# A helical minibinder against a Halapricum Tat signal protein

A methionine on one of the target's strands marked this site, offering a flexible, greasy side chain among mostly charged and polar neighbours. The target was a twin-arginine translocation signal domain-containing protein from Halapricum, and its partner was a helical minibinder of 82 residues. Every structure and binding verdict here came from computation rather than experiment.

Target sequence: MRRRRFLTGAATGAVVGTAGCIGGEVILTKDEMVPVPPEDGRIFELPSDGDEIEYIARDDRPFSVYVFGSDSALEAYKMYIDEDEETPDDRPSGVDSLSKRTVMLRGSPDELHEASTENKGREPLNVDGTGYLVLDNSNYESDPSANDERLTVQLTLKVVSSTLPI

Starting binder: ESPPVREAIDVLYRLLIKLYAGDNSLLDEAEKIVEKYGLTDEFKKLLEAVEKFKEEDDDESMEEVQKRMQEIIDKIAERENQ

Backbone model:
Amino acid sequence: MRRRRFLTGAATGAVVGTAGCIGGEVILTKDEMVPVPPEDGRIFELPSDGDEIEYIARDDRPFSVYVFGSDSALEAYKMYIDEDEETPDDRPSGVDSLSKRTVMLRGSPDELHEASTENKGREPLNVDGTGYLVLDNSNYESDPSANDERLTVQLTLKVVSSTLPI
Amino acid sequence: ESPPVREAIDVLYRLLIKLYAGDNSLLDEAEKIVEKYGLTDEFKKLLEAVEKFKEEDDDESMEEVQKRMQEIIDKIAERENQ
């Protein structure tokens, strides 16, 4: 299993306690380039006390973003992309509102492909417990020929606790 | 972030995406931006890190790219606020 996860709290802007976001405190921030080899996925744990999520993910090639709401869904994903002989027949769907295939940015001279939360804004993270955001470069739900080159995804990710901690 | 900083960061991220795909078309634009902030040496180190990652293809070399990129971003933000 060739997996690396990065869980990083951005201390500066979010730590001021009322992070400039209306009605919440940012408890996770990522703003980085994420390599995703062919036939692989990069997994980011989402804090269990997160209530809202905001993300933008871009690359030169199309890819998928999934948000899984359980350990069992994530494990099934891992088994599928590793081509495990015991791969389950049913592949869990990610959370519908948060899991999506990239679309080409219109009017961009660079022809980049992007997936994001609705209007690049904050959406409910309706996950009970620990969620997982996955940057997917595999054939999980897409044609194998569509994901045969390495990605370097620009990821901007924020998770917000909308109320008092826990 | 001020609008000039956001624009510079966006160009630099788009550059990295394109360099990774073997496309050098954004190099001139990115170079002009880093020269404006006096960061030509730092940019050279970033490009060297990108070349090393393309050769080594491992997590350590990509972390070096991310580190160099973050250092440039931080300095752009500092210098724009001066």

That methionine, target M33, lay against binder Y13 and L16 from helix 1 and Q66 from helix 4. Helix 1 also made salt bridges, from D10, R14 and K18 to target R58, D110 and D60 respectively. Each variant below added one binder mutation to the incumbent, the best design up to that point.

## 1. Y20I

In the Y20I variant, the predicted bond with the target was stronger than in the starting design. On helix 1, the tyrosine had rested against target R150 and T152, whereas isoleucine kept only T152. A compact, branched side chain may have suited that strand surface better than a long ring, though the contacts alone did not explain the gain. Y20I was carried forward.

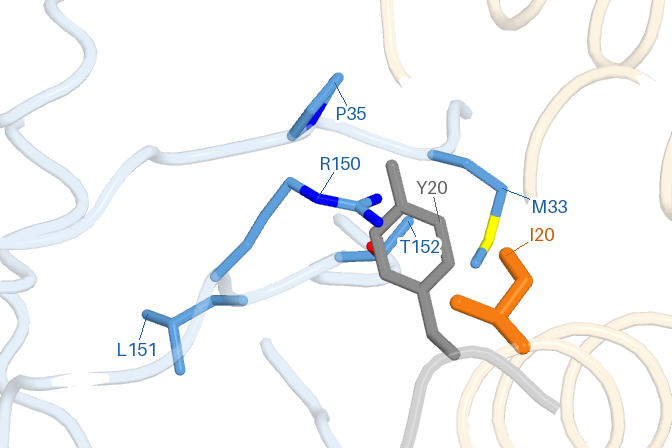
Y20I near target M33, P35, R150, L151 and T152, with the old side chain gray, the new one orange and target residues blue. Dashes in these pictures mark polar contacts in a single prediction; the discussion ignores those that don't recur across predictions.

## 2. F53Y

Here's what F53Y did to this binder: it raised the predicted affinity. F53, on helix 3, had leaned on target R150, and the tyrosine made a hydrogen bond to target T152. Since the mutation added only a hydroxyl, the likely benefit was a polar anchor gained without giving up the aromatic ring. This variant became the incumbent.

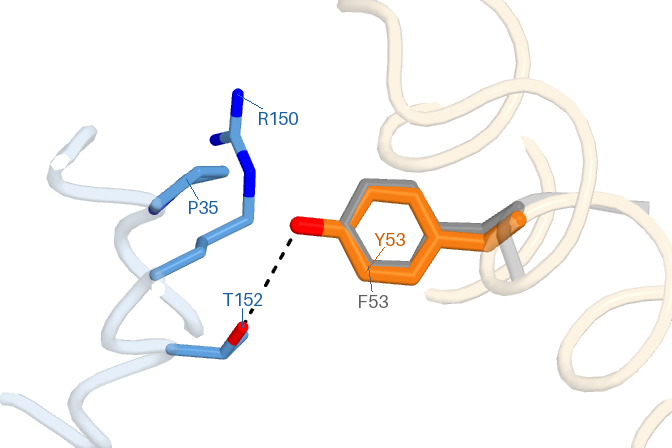
F53Y with target P35, R150 and T152.

## 3. I17L

I17L weakened predicted binding. I17, on helix 1, had nestled among target R58, D59, D60, L112 and Q154. Leucine kept most of these but traded D60 for M33, while binder L16 lost its own contact with that methionine. Leucine has the same volume but branches one carbon farther out, so I suspect the cost lay in shape. The incumbent kept I17.

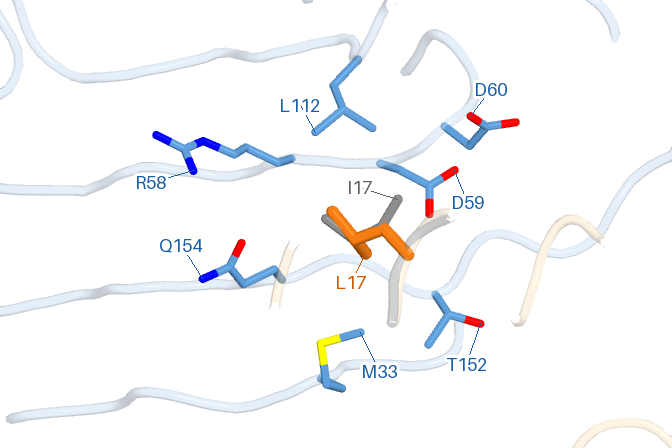
I17L among target M33, R58, D59, D60, L112 and Q154.

## 4. Q66N

On the prediction, I'd call Q66N a winner for binding the target. The helix 4 glutamine had touched target E32 and M33 and hydrogen-bonded to the M33 backbone. Asparagine did all the same things, so no new contact accounted for the result. Possibly the shorter amide gave up less freedom in making that bond. N66 joined the incumbent.

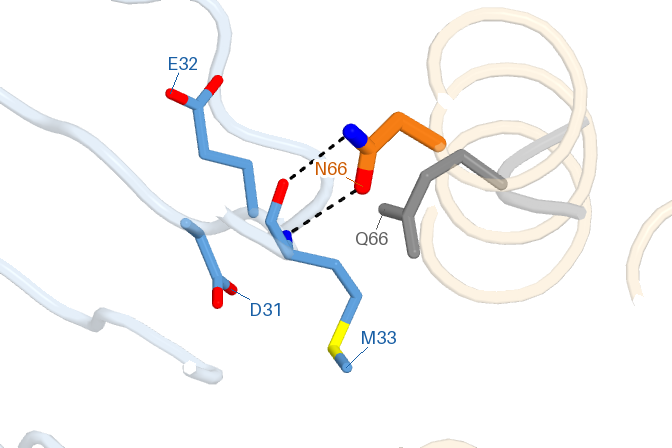
Q66N beside target D31, E32 and M33.

## 5. N66W

Computed against the incumbent, N66W came out strongly negative for binding. Tryptophan spread over target D31, E32 and M33 but lacked asparagine's hydrogen bond to the M33 backbone. Binder Y13 also lost its bond to the backbone of target D31. Backbone polar groups are costly to cover without a partner, and the bulky indole probably both covered them and disturbed Y13. N66 stayed.

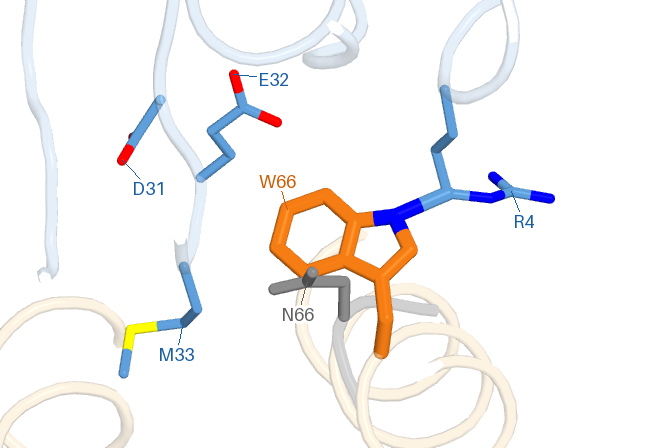
N66W with target R4, D31, E32 and M33.

## 6. I17Y

After I17Y, the binder was expected to bind far more loosely. Of the target residues surrounding the isoleucine, tyrosine reached only L112. Elsewhere on helix 1, D10 lost its salt bridge to target R58. Binder K18 gained a salt bridge to target D110, but lost its bridge to D60 and its hydrogen bond to the D110 backbone. My reading is that the ring could not fit the space and unsettled its neighbours. The variant was dropped.

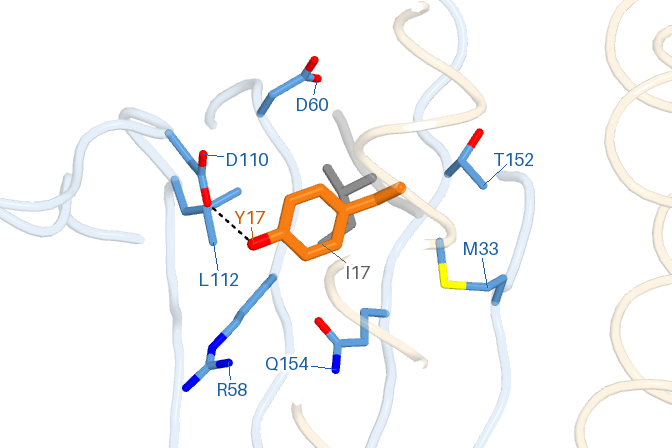
I17Y among target M33, R58, D60, D110, L112 and Q154.

## 7. D57G

In the D57G variant, the modelled bond with the target was stronger than in the incumbent. D57, in the loop between helices 3 and 4, had lain against target R150 and formed a salt bridge with it. Glycine scarcely grazed the arginine, but binder Y53 gained contact with target P35. Exposed salt bridges often contribute little, and a more pliable loop may have let the tyrosine settle against the proline. G57 was carried forward.

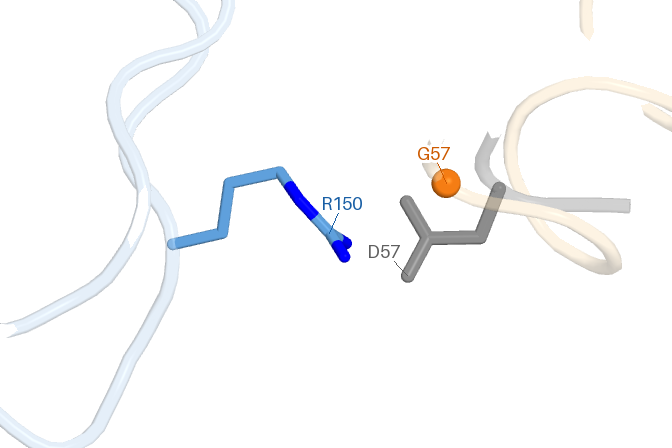
D57G beside target R150.

## 8. G57P

Here's what G57P did: it left predicted affinity about unchanged. Proline restored packing between the loop and target R150, but the binder shifted on the target and Y53 came away from target P35. The gain and the loss may have roughly cancelled. The incumbent kept its glycine, although a rigid residue doing about as well argued against flexibility being the whole story.

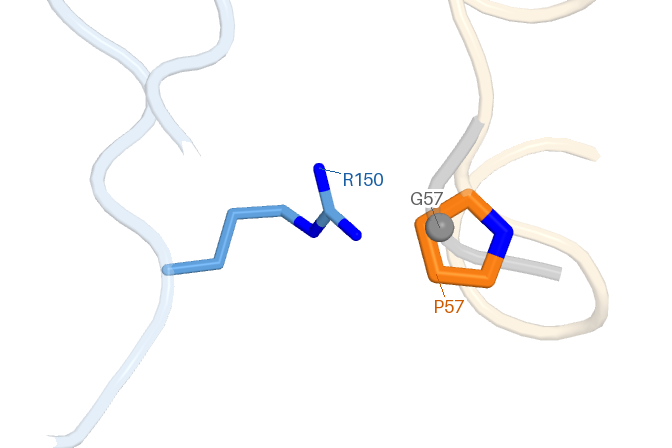
G57P beside target R150.

## 9. E56L

E56L had no appreciable effect on computed binding. Neither glutamate nor leucine made a lasting contact with the target from this helix 3 position, so exchanging a charge for a hydrophobe presumably changed nothing the target could feel. E56 remained.

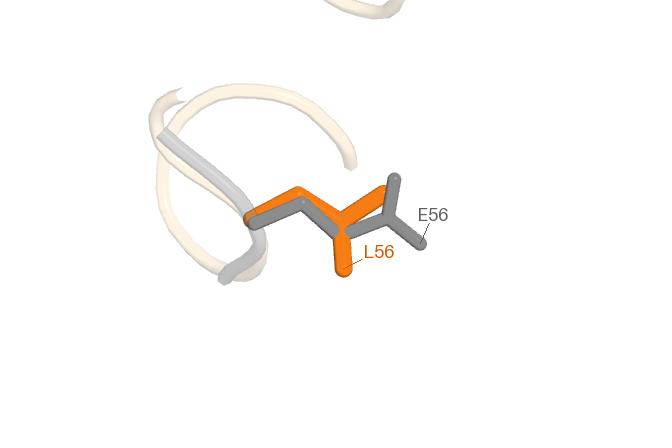
E56L, with no target residue close enough to be drawn.

## 10. N66W with G57 present

Going by the model, I'd call N66W a heavy loser for binding in this background. Tryptophan again lay across target D31, E32 and M33, and the hydrogen bonds from binder positions 66 and 13 to that strand's backbone again disappeared. This time binder D59 also lost its salt bridge to target R42. The altered loop apparently did nothing to accommodate the indole, and N66 was retained.

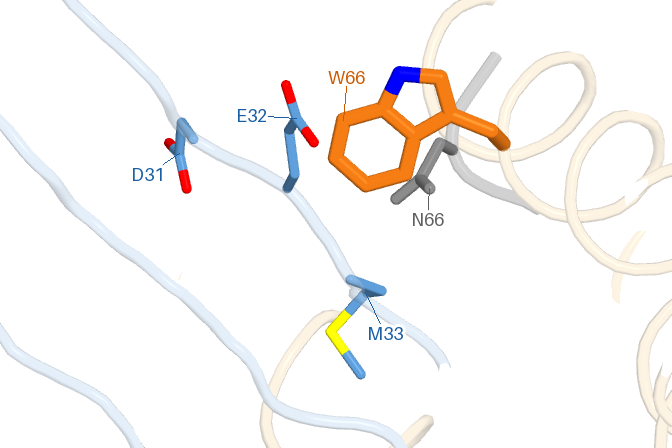
N66W beside target D31, E32 and M33.

## 11. D10Q

Computed against the incumbent, D10Q was essentially flat for binding. The helix 1 aspartate had formed a salt bridge with target R58, whereas glutamine found no steady partner. Meanwhile, binder K18 picked up contact with target L112. Either the bridge was worth little or the new packing made up for it, and this variant could not separate the two. D10 stayed.

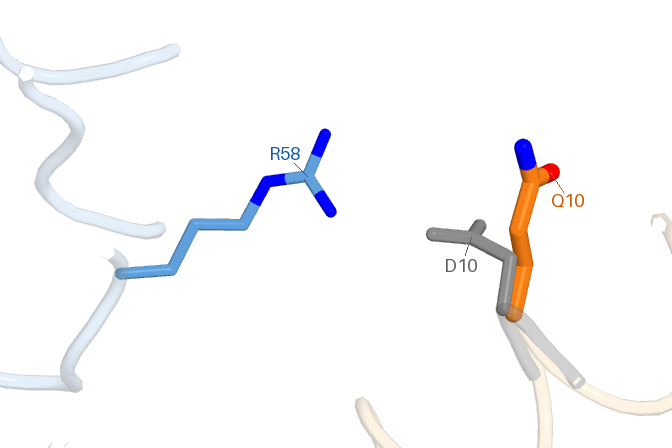
D10Q near target R58.

## 12. M62I

After M62I, the binder was expected to bind much as before. Methionine and isoleucine both sat against target M33 and P35 from helix 4. That nonpolar patch seemed to accept a branched hydrophobe as readily as an unbranched one. The incumbent kept M62.

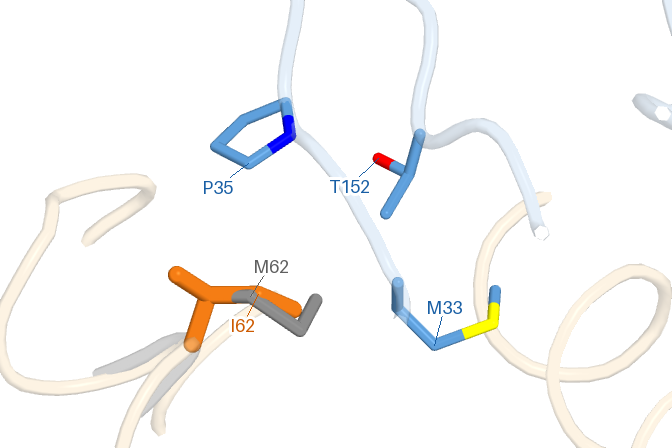
M62I with target M33, P35 and T152.

## 13. E31I

In the E31I variant, the predicted bond with the target was about as strong as in the incumbent. Binder position 31 lay on helix 2, which took no part in the interface, and neither side chain engaged the target consistently. The mutation was not kept.

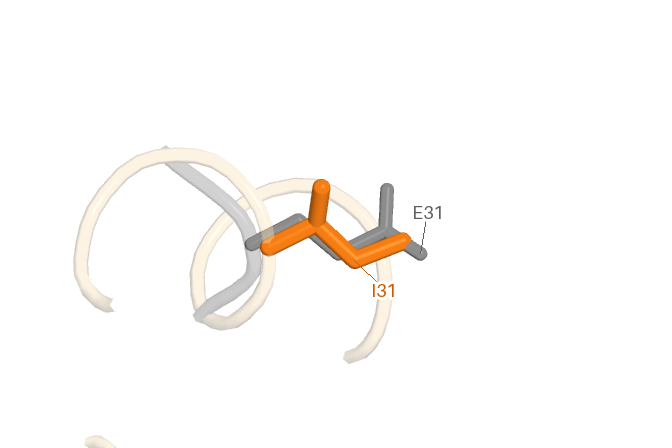
E31I, with no target residue near enough to appear.

## 14. Y13A

Here's what Y13A did to this binder: it sharply lowered predicted affinity. The helix 1 tyrosine had covered target D31, M33 and Q154 and hydrogen-bonded to the D31 backbone. Alanine reached only Q154. Farther off, binder Y53 lost both its hydrogen bond and its packing with target T152, and binder D59 parted from target R42. Losses on helices 3 and 4 suggested that Y13 had helped seat the whole binder. The tyrosine stayed.

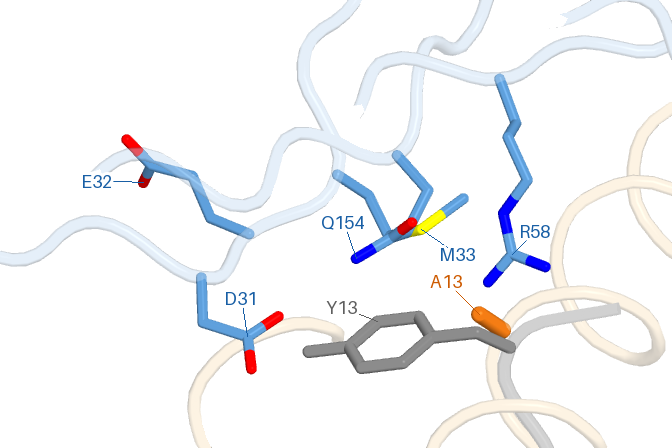
Y13A among target D31, E32, M33, R58 and Q154.

## 15. I17R

I17R greatly weakened modelled binding. Arginine made a salt bridge to target D60 and touched M33, but abandoned the snug packing of the isoleucine. Binder Y13 and I20 lost their packing against target D31 and T152 respectively, and binder K18 lost its hydrogen bond to the target D110 backbone. As with leucine and tyrosine, the likely trouble was a poor fit, which a complementary charge did not repay. The incumbent stood.

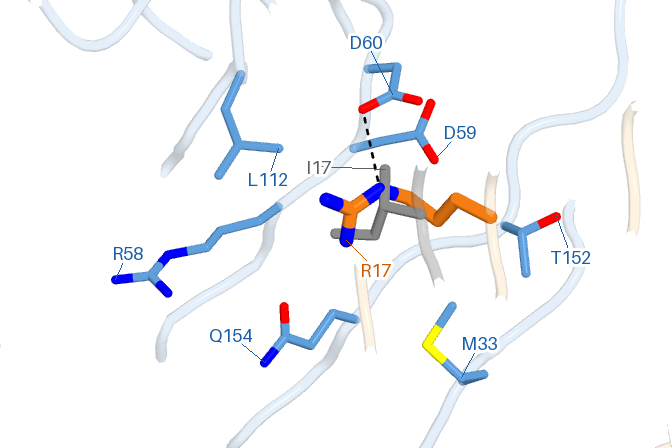
I17R among target M33, R58, D59, D60, L112, T152 and Q154.

## The best design and what the target wanted

The best design carried Y20I, F53Y, D57G and Q66N. Its predicted binding was far better than that of the start, and its interface was modelled with confidence.

Final binder: ESPPVREAIDVLYRLLIKLIAGDNSLLDEAEKIVEKYGLTDEFKKLLEAVEKYKEEGDDESMEEVNKRMQEIIDKIAERENQ

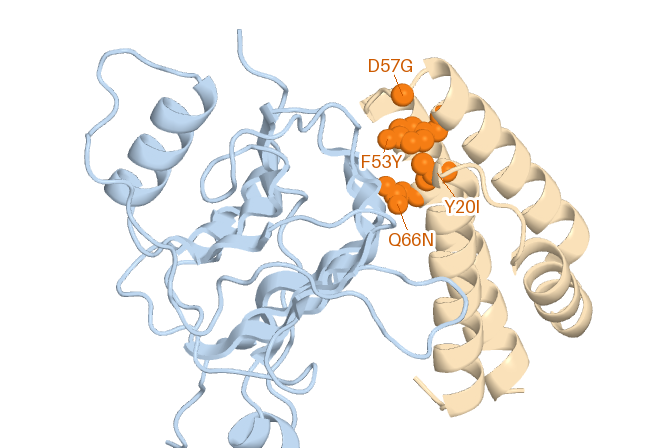
The whole final complex, with the target pale blue, the binder pale orange and the side chains that differ from the start as orange spheres.

The predictions favored an interface resting on binder positions 13, 17 and 66. They wanted tyrosine at 13, to cover target M33 and bond to the D31 backbone, and isoleucine at 17, where even leucine fell short. At 66 they preferred a short amide bonded to the target M33 backbone. Toward target P35, R150 and T152, they favored isoleucine over tyrosine at 20, tyrosine over phenylalanine at 53, and glycine over aspartate at 57, with proline about as good as glycine.

The models were more relaxed about binder position 62, which took either hydrophobe tried, about the charge at 10, and about the non-contacting positions 31 and 56. What they disfavored was trimming Y13 to alanine, putting a ring or a long charged chain at 17, and trading the backbone hydrogen bond at 66 for bulk. On this surface, predicted binding tended to follow close fit and well-placed hydrogen bonds more than any individual salt bridge.